Side chains at the interface of a minibinder and a Bacteroidota acyltransferase

The starting design is a 73-residue minibinder that lays two helices against its target, an acyltransferase from Bacteroidota. Every structure and binding effect described here is computed, not measured.

Target sequence: MKKLIYLFFKSVGWEIIFPHEIPEKSVICFAPHTSNCDFVIGKLFSWSVGMQFSFLVKKSWFVFPLGYFFKAVGGIPIDRSKSNATVEQMIAEFEKHDRFHLVIAPEGTRSYVPAWKKGFYYIASGANVPIELAFIDYKKKQIGIGKLLYPSGNFSSDFSEIQQFYQNISPRYPEKYNPTIF

Starting design: DKEEEKEEKKMMKEMQSLGIQFLKLLKKLKKALKKAKKNGKKGKKKIKKLLKEAIRIFIKLMFMNFDFIAFAL

The predicted pose of the binder on its target:
Amino acid sequence: MKKLIYLFFKSVGWEIIFPHEIPEKSVICFAPHTSNCDFVIGKLFSWSVGMQFSFLVKKSWFVFPLGYFFKAVGGIPIDRSKSNATVEQMIAEFEKHDRFHLVIAPEGTRSYVPAWKKGFYYIASGANVPIELAFIDYKKKQIGIGKLLYPSGNFSSDFSEIQQFYQNISPRYPEKYNPTIF
Amino acid sequence: DKEEEKEEKKMMKEMQSLGIQFLKLLKKLKKALKKAKKNGKKGKKKIKKLLKEAIRIFIKLMFMNFDFIAFAL
């Protein structure tokens, strides 16, 4: 399975960018997110490198039969009705696993936003795990993880570094992405 | 707001319908596999058709709009 998906990417001219060392636990920051194709390509990438990527799904969506589908593709139910404890819930979720990679698209939507949501950063800081900067560049035909960042405690410095990384990534719909993230 | 909640419920119903269709196809595929031991080439043709349809529905589920269901923090 992994080799077949890897060869598929190569046969259509896509380059997989994957670091030599893989942390056992991380927050995977995915941006720019402008297309439904991003999820499909991202799942194909995760399978090609043998990683199980997890993502958050509203608990209300775990109705029959969708719960089986979301579990199969890595969906984790989250109860957002418990106020603003989502960051704390996800920090605790990291403690339950020996291997855990949580994908977050900090834009929160595929539409233009004035700034990113910051929860991914606080989850990584609180769980003491690195942030992997994941991307899909549709012009260069590249998908993968281009940089590993350990939260330094200096939010502005870390976010400036993240912003610089994503500045030259070409999403599928560039008009839907704001390169100024904070 | 009210407009986003309406669109989310519509998408949820669409995904539920696709999910139910997928389960029905898996049931038909299970039955066809049992019969294929007896029917040779005709059994294989039916299995191939059912598998293509199940894959088509799974791909539709993978391409549904996840903005309402994932990624926000």
């Amino acid at each position: 399975m992994k080799k077949l998906i890897y060869l598929f990417f190569k046969s259509v001219g896509w380059e997989i960018i994957f670091p030599h060392e893989i942390p056992e636990k991380s927050v995977i920051c995915f941006a720019p997110h402008t297309s439904n194709c991003d999820f499909v390509i991202g799942k194909l990438f995760s399978w090609s490198v043998g990683m199980q990527f997890s993502f958050l799904v509203k608990k209300s969506w775990f109705v029959f039969p969708l719960g089986y589908f979301f579990k199969a593709v890595g969906g984790i139910p989250i109860d957002r009705s418990k106020s603003n404890a989502t960051v704390e819930q996800m920090i605790a979720e990291f403690e339950k696993h020996d291997r855990f990679h949580l994908v977050i698209a900090p834009e929160g939507t595929r539409s233009y936003v004035p700034a990113w949501k910051k929860g991914f950063y606080y989850i990584a800081s609180g769980a003491n795990v690195p942030i992997e900067l994941a991307f899909i560049d549709y012009k260069k035909k590249q998908i993968g993880i281009g940089k590993l960042l350990y939260p330094s405690g200096n939010f502005s410095s870390d976010f400036s570094e993240i912003q610089q990384f994503y500045q030259n990534i070409s999403p599928r719909y560039p008009e839907k992405y704001n390169p100024t993230i904070f | 707001d009210k407009e986003e909640e309406k669109e989310e419920k519509k998408m949820m119903k669409e995904m539920q319908s696709l999910g139910i269709q997928f389960l029905k196809l898996l049931k038909k595929l299970k039955k066809a596999l049992k019969k294929a031991k007896k029917n040779g080439k005709k059994g294989k043709k039916k299995i191939k058709k059912l598998l293509k349809e199940a894959i088509r529905i799974f791909i539709k589920l993978m391409f549904m709009n996840f903005d309402f269901i994932a990624f926000a923090l």

The binder's first helix lies along the target's W61 to L66 stretch, with binder M11, M12 and M15 gathered around target W61 and binder E8 forming a salt bridge to target K58. The second helix meets target F39, V40 and F69, and binder D67 pairs with target R110. Each variant is built on the best design so far, called the current lead. Replacements always refer to the binder.

In our computational screen, F63M is predicted to strengthen binding. The phenylalanine rests against target C37 and V40. Methionine keeps both, adds target N36, and hydrogen-bonds to it through the backbone. A flexible chain probably fits this spot more easily than a rigid ring, although new contacts at binder F71 and A72 may also contribute. F63M is carried forward.

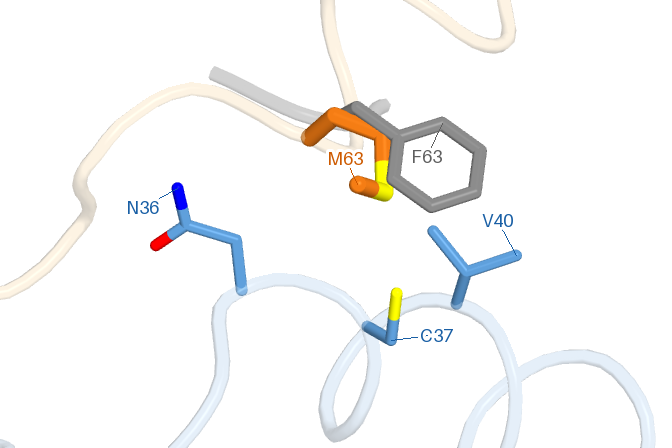
F63M beside target N36, C37 and V40, with the old side chain gray, the new one orange and target residues blue. Only one of the repeated predictions is pictured each time, with dashes for its possible hydrogen bonds; the text follows the consensus of the predictions, so the two can differ.

Judged against the current lead, the I20T+M62Y+A70V variant has a looser predicted hold on the target. Threonine only grazes target P65, which isoleucine covered. Tyrosine reaches target K43 but gives up the methionine's contacts with target F39 and V40. Valine gains target K58, I78 and R80, yet the hydrophobic losses may outweigh that. The lead stays.

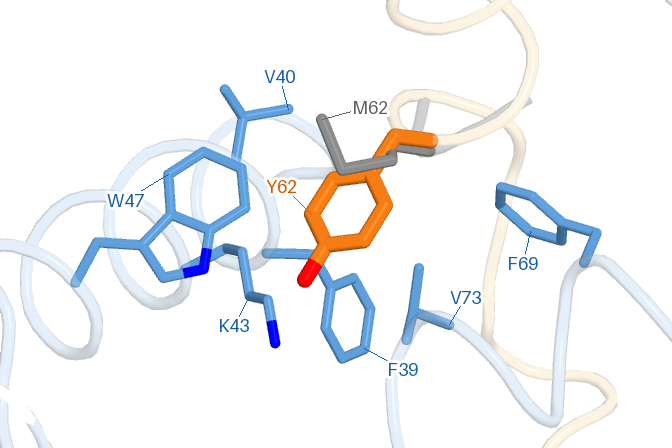
M62Y among target F39, V40, K43, F69 and V73.

The M11L+F66P+L73Q change is predicted to help binding. Leucine takes over the methionine's contact with target W61. Proline trades target F39 and F69 for W61, while binder N65 settles against F39. Glutamine keeps a backbone hydrogen bond to target G119 but sheds the leucine's nonpolar contacts. The contacts do not readily explain the gain, and all three replacements enter the lead together.

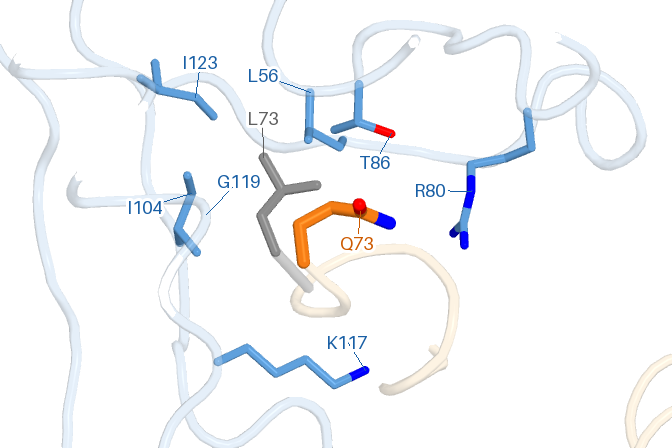
L73Q near target L56, T86, G119 and I123.

With L11F+D67N+F71L in place, the binder is expected to underperform the current lead. Position 11 still meets target W61, and L71 finds target T86, G119 and I123. Asparagine, however, turns the salt bridge with target R110 into a neutral hydrogen bond. The lost charge pairing is a plausible cost, though it is not isolated here.

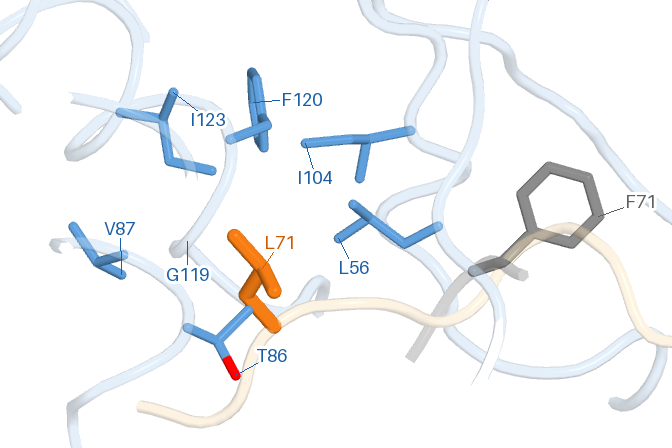
F71L near target T86, G119 and I123, with the old binder laid onto the new pose.

M12E+F68L+A70T is predicted to weaken binding greatly. Glutamate stays beside target W61 but loses target V63, and the binder's E8 and Q16 lose their hydrogen bonds to target W61 and F64. L68 picks up target F39, and T70 just brushes target R80. A charge placed against a hydrophobic patch may be what unsettles the first helix.

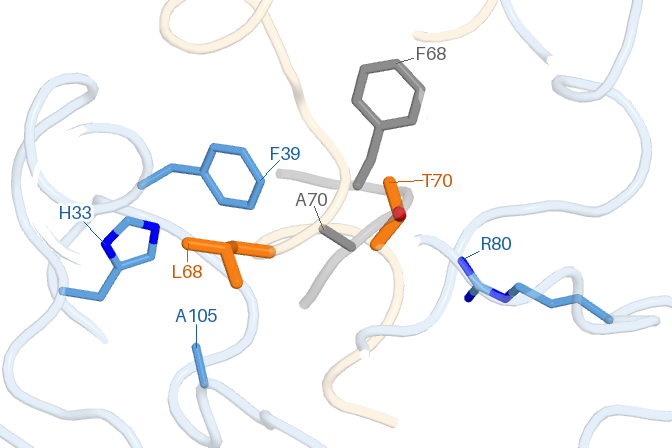
F68L and A70T near target F39 and R80, with the old binder laid onto the new pose.

The F58I+N65H+F71Y variant has a looser modelled grip than the current lead. The ring at binder position 58 covers target F69 and V73, whereas the shorter isoleucine hardly reaches F69. Histidine retains target F39 but drops a backbone hydrogen bond to target R110. The tyrosine's new contacts with target A105 and G108 apparently do not compensate.

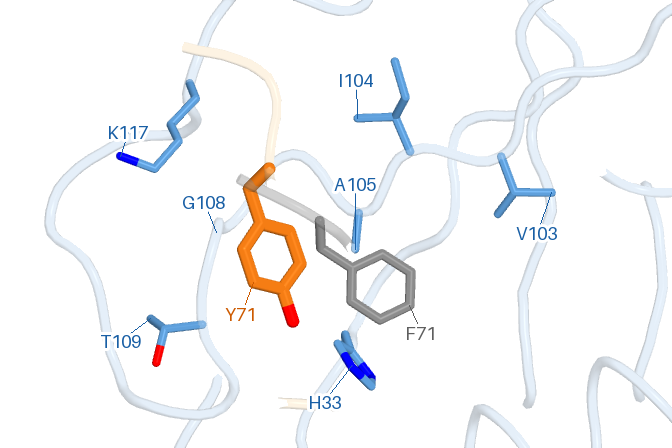
F71Y near target I104, A105 and G108.

The A72N change is computed to be neutral for binding. Alanine only skims target R80 and K117, and asparagine does likewise while also brushing target G108. A polar side chain that finds no firm partner probably has little to add, and the lead keeps alanine.

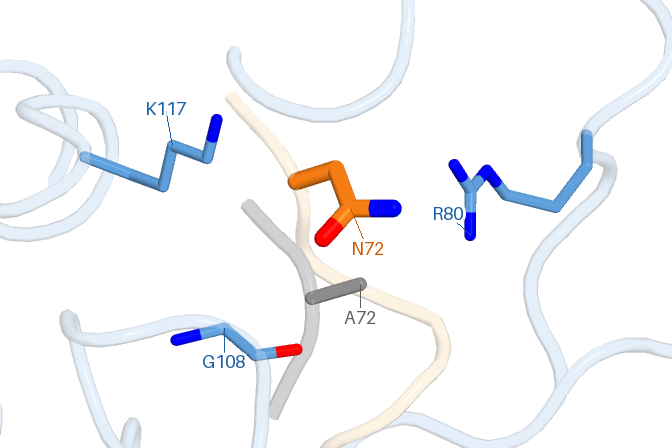
A72N beside target R80, G108 and K117.

With Q16H+G19N+D67E in place, the binder is predicted to fall short of the current lead. Histidine preserves the hydrogen bond to the backbone of target F64 but loses target V63 and L66. Asparagine meets target P65 and L66 and hydrogen-bonds to the P65 backbone. Glutamate keeps the salt bridge to target R110 and adds a hydrogen bond to target H33. Extra polar contacts thus guarantee nothing, perhaps because polar groups must shed water to make them.

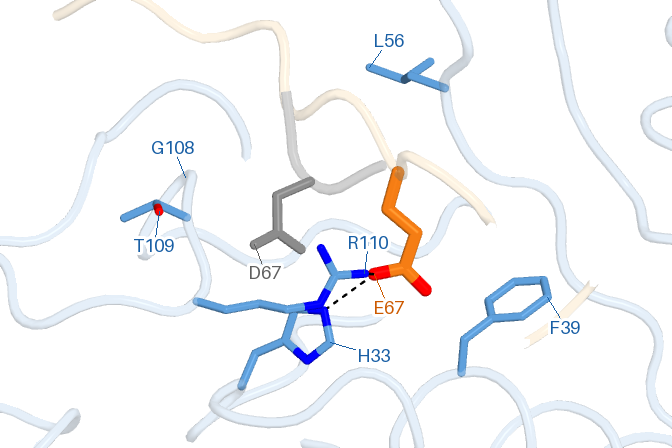
D67E near target H33 and R110.

Our screen predicts that L61F+I69Y+F71L weakens binding severely. Binder F61 adds target L66 to the leucine's contact with target F69. Y69 extends to target F30, H33, V103 and A105, and L71 lies against target K58 and W61. These gains do not explain the drop, though the added rings may be too bulky for the helix to sit comfortably.

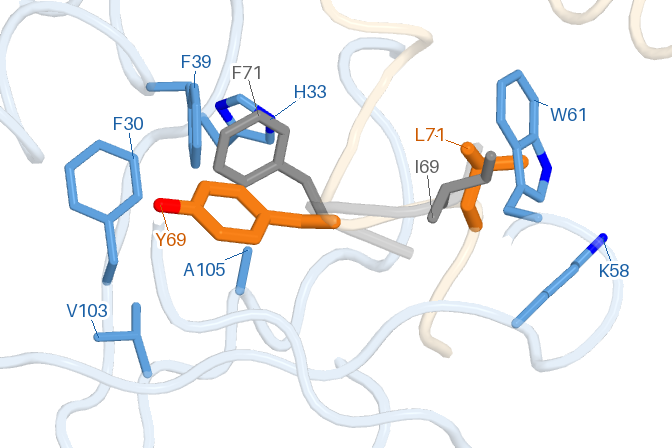
I69Y and F71L near target F30, H33, K58 and W61, with the old binder laid onto the new pose.

Against the current lead, the L11A+F68Y+I69V variant's computed hold is far looser. Alanine is too short to keep the leucine's contact with target W61. Y68 gains target F39 and F55, and V69 meets target A105. Uncovering part of the tryptophan is a likely penalty, but the other two replacements could share the blame.

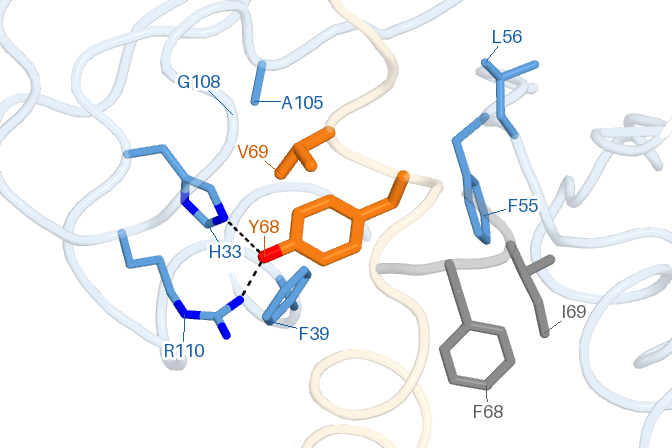
F68Y and I69V near target F39, F55 and A105, with the old binder laid onto the new pose.

The G19V+N65M+F68V change helps predicted binding. Glycine offers almost nothing to target P65, while valine lies against target P65, L66 and F69. Methionine loses the asparagine's backbone hydrogen bond to target R110 but nestles among target F39, F55, F69 and F70. V68 meets target V57, W61 and F70, where the phenylalanine had no steady partner. The binder shifts its pose, and fuller burial of this aromatic surface probably drives the gain. The three replacements join the lead as a set.

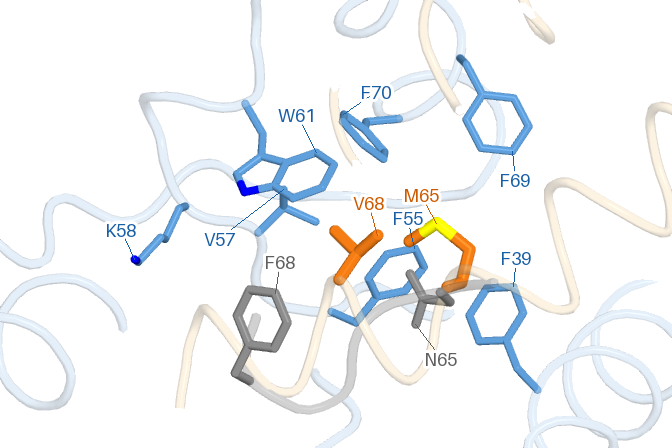
N65M and F68V among target F39, F55, V57, W61, F69 and F70.

With I20V+M65F+F71I in place, the binder is modelled to underperform the current lead. Valine all but loses target P65, and isoleucine loses the ring's contact with target W61. Binder F65 keeps the methionine's partners and adds target V73, but binder M15, Q16 and V19 each give up a contact. The rigid ring may be propping the first helix away.

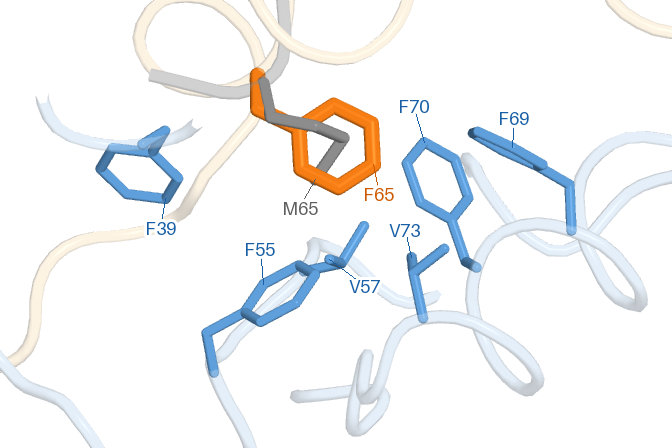
M65F among target F39, F55, F69, F70 and V73.

F71K is predicted to leave binding essentially unchanged. The phenylalanine leans on target W61, whereas lysine makes only glancing contact with target K58 and W61. Because this replacement comes alone, it suggests that the ring contributes little in this pose. The lead retains F71.

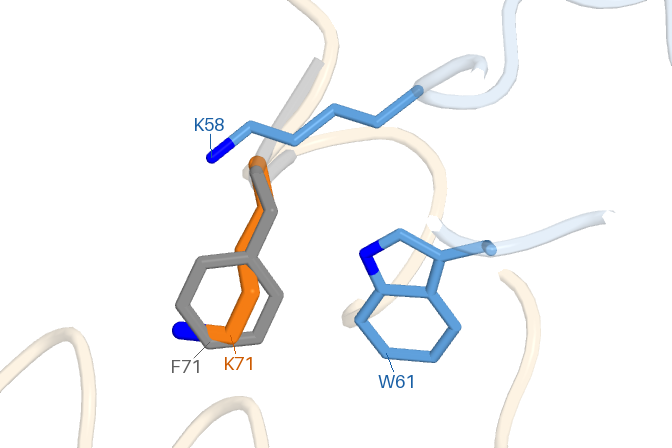
F71K beside target K58 and W61.

The L61V+M65S+D67L variant's expected hold is much looser than the current lead's. Valine still reaches target F69, but serine keeps only target F39 from the cluster of phenylalanines that methionine touched. Leucine cannot form the salt bridge to target R110. Emptying a hydrophobic hollow and removing a charge pair could both be costly.

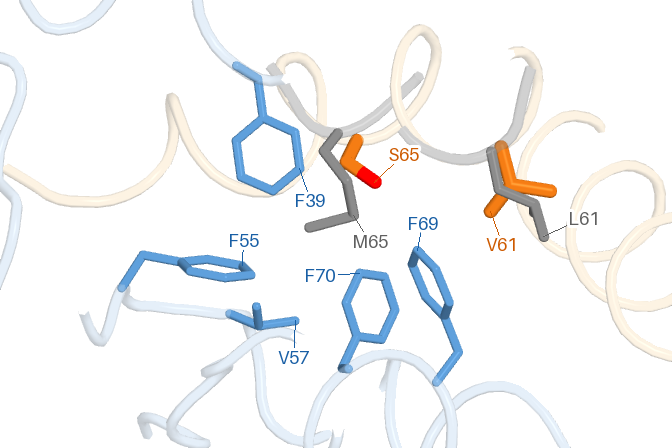
M65S and L61V near target F39, F55, F69 and F70.

The L11I+V19L+I20N change is neutral for predicted binding. Isoleucine keeps target W61, and leucine keeps target P65, L66 and F69, so positions 11 and 19 seem to accept similar aliphatic side chains. Asparagine nearly lets go of target P65, which cautions against blaming position 20 for the earlier losses. The lead is unchanged.

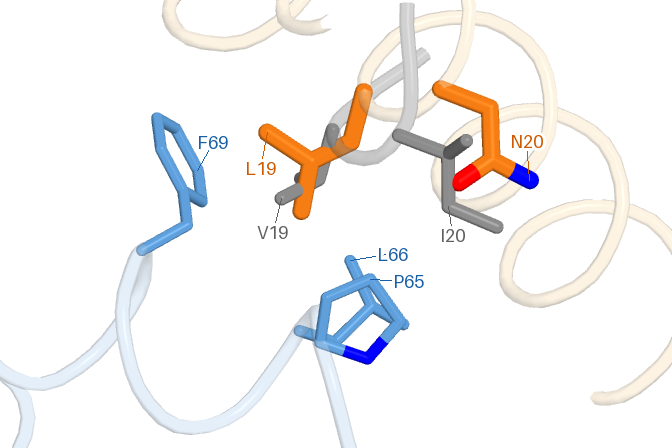
V19L and I20N beside target P65, L66 and F69.

With Q16R+M62L+A70V in place, the binder is predicted to match the current lead. Arginine reproduces the glutamine's contacts, including the hydrogen bond to the backbone of target F64. Leucine keeps target F39 but loses V40 and K43, while valine gains a backbone hydrogen bond to target L56 and contacts around target K58 and R80. Gains and losses may cancel, and none of these replacements is kept.

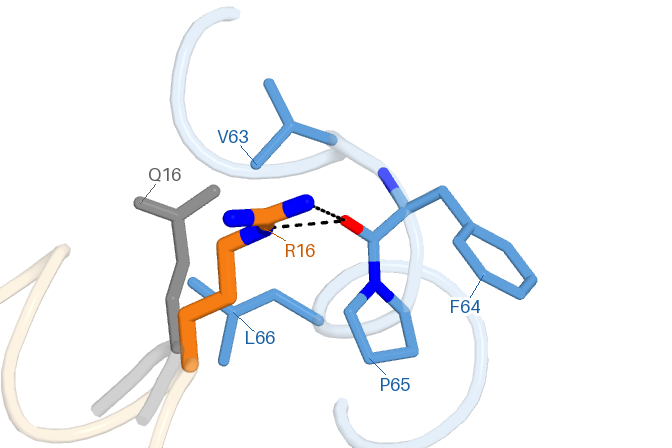
Q16R along target V63, F64, P65 and L66.

In the screen, M12I+I20Q+A70K leaves computed binding about where it was. Isoleucine maintains contact with target W61, and glutamine with target P65. Lysine meets target T109 but brings a positive charge close to target R110. Any repulsion appears small or offset, and the lead stands.

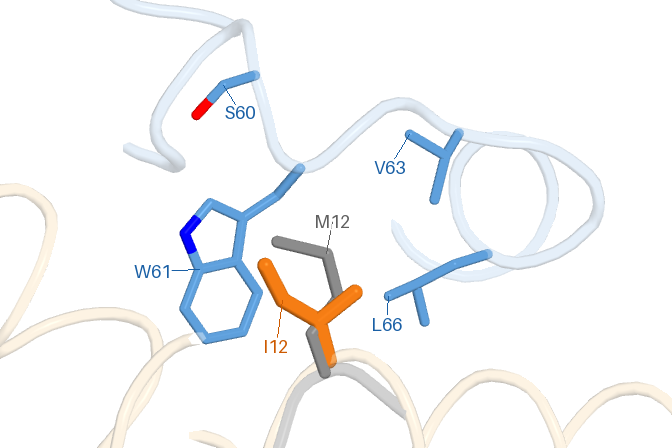
M12I near target S60, W61, V63 and L66.

Judged against the current lead, M15K+Q16D+F71L has a far looser predicted hold. Lysine loses target F69 and puts a charge among target W61, L66 and F70. The short aspartate loses target L66 and the hydrogen bond to the F64 backbone, and L71 scarcely reaches target W61. Since position 71 tolerated lysine, the first-helix replacements are the likelier cause.

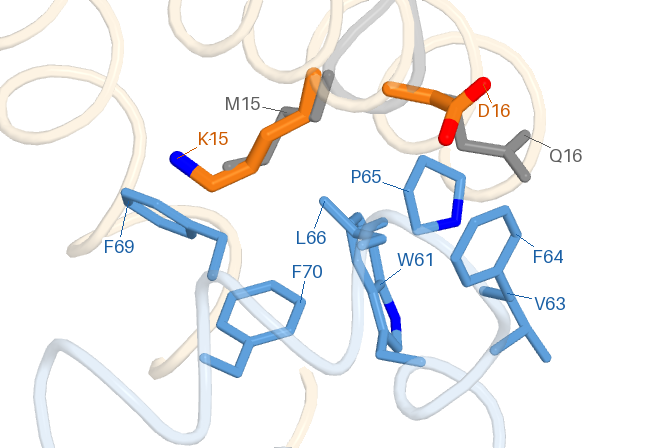
M15K and Q16D along target W61, F64, P65, L66, F69 and F70.

The best design overall carries M11L+G19V+F63M+N65M+F66P+F68V+L73Q. It is predicted to bind far better than the starting design, and its interface is modelled with confidence.

Final design: DKEEEKEEKKLMKEMQSLVIQFLKLLKKLKKALKKAKKNGKKGKKKIKKLLKEAIRIFIKLMMMMPDVIAFAQ

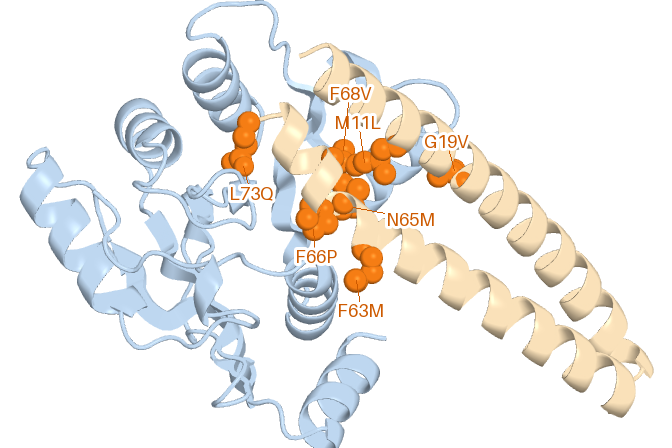
The final complex, with the target pale blue, the binder pale orange and side chains that differ from the start as orange spheres.

For this target, the predictions favor close hydrophobic coverage of W61, P65, L66 and the cluster of F39, F55, F69 and F70. Most replacements came in groups, so preferences at single positions are inferences. On the binder's first helix, they point to leucine or isoleucine at 11, methionine or isoleucine at 12, methionine at 15, and valine or leucine at 19. Binder position 16 suits glutamine or arginine, which can bond to the backbone of target F64 while reaching target L66.

On the second helix, the predictions favor phenylalanine at 58, leucine at 61, methionine or leucine at 62, methionine at 63 and 65, valine at 68 and isoleucine at 69, with aspartate at 67 facing target R110. Binder P66 and Q73 arrived in a favorable group, while positions 20, 70, 71 and 72 each tolerate some change. The predictions disfavor charges at binder positions 12 and 15, short side chains at 11, 16 and 65, new rings at 61, 62, 65 and 69, and loss of the salt bridge to target R110.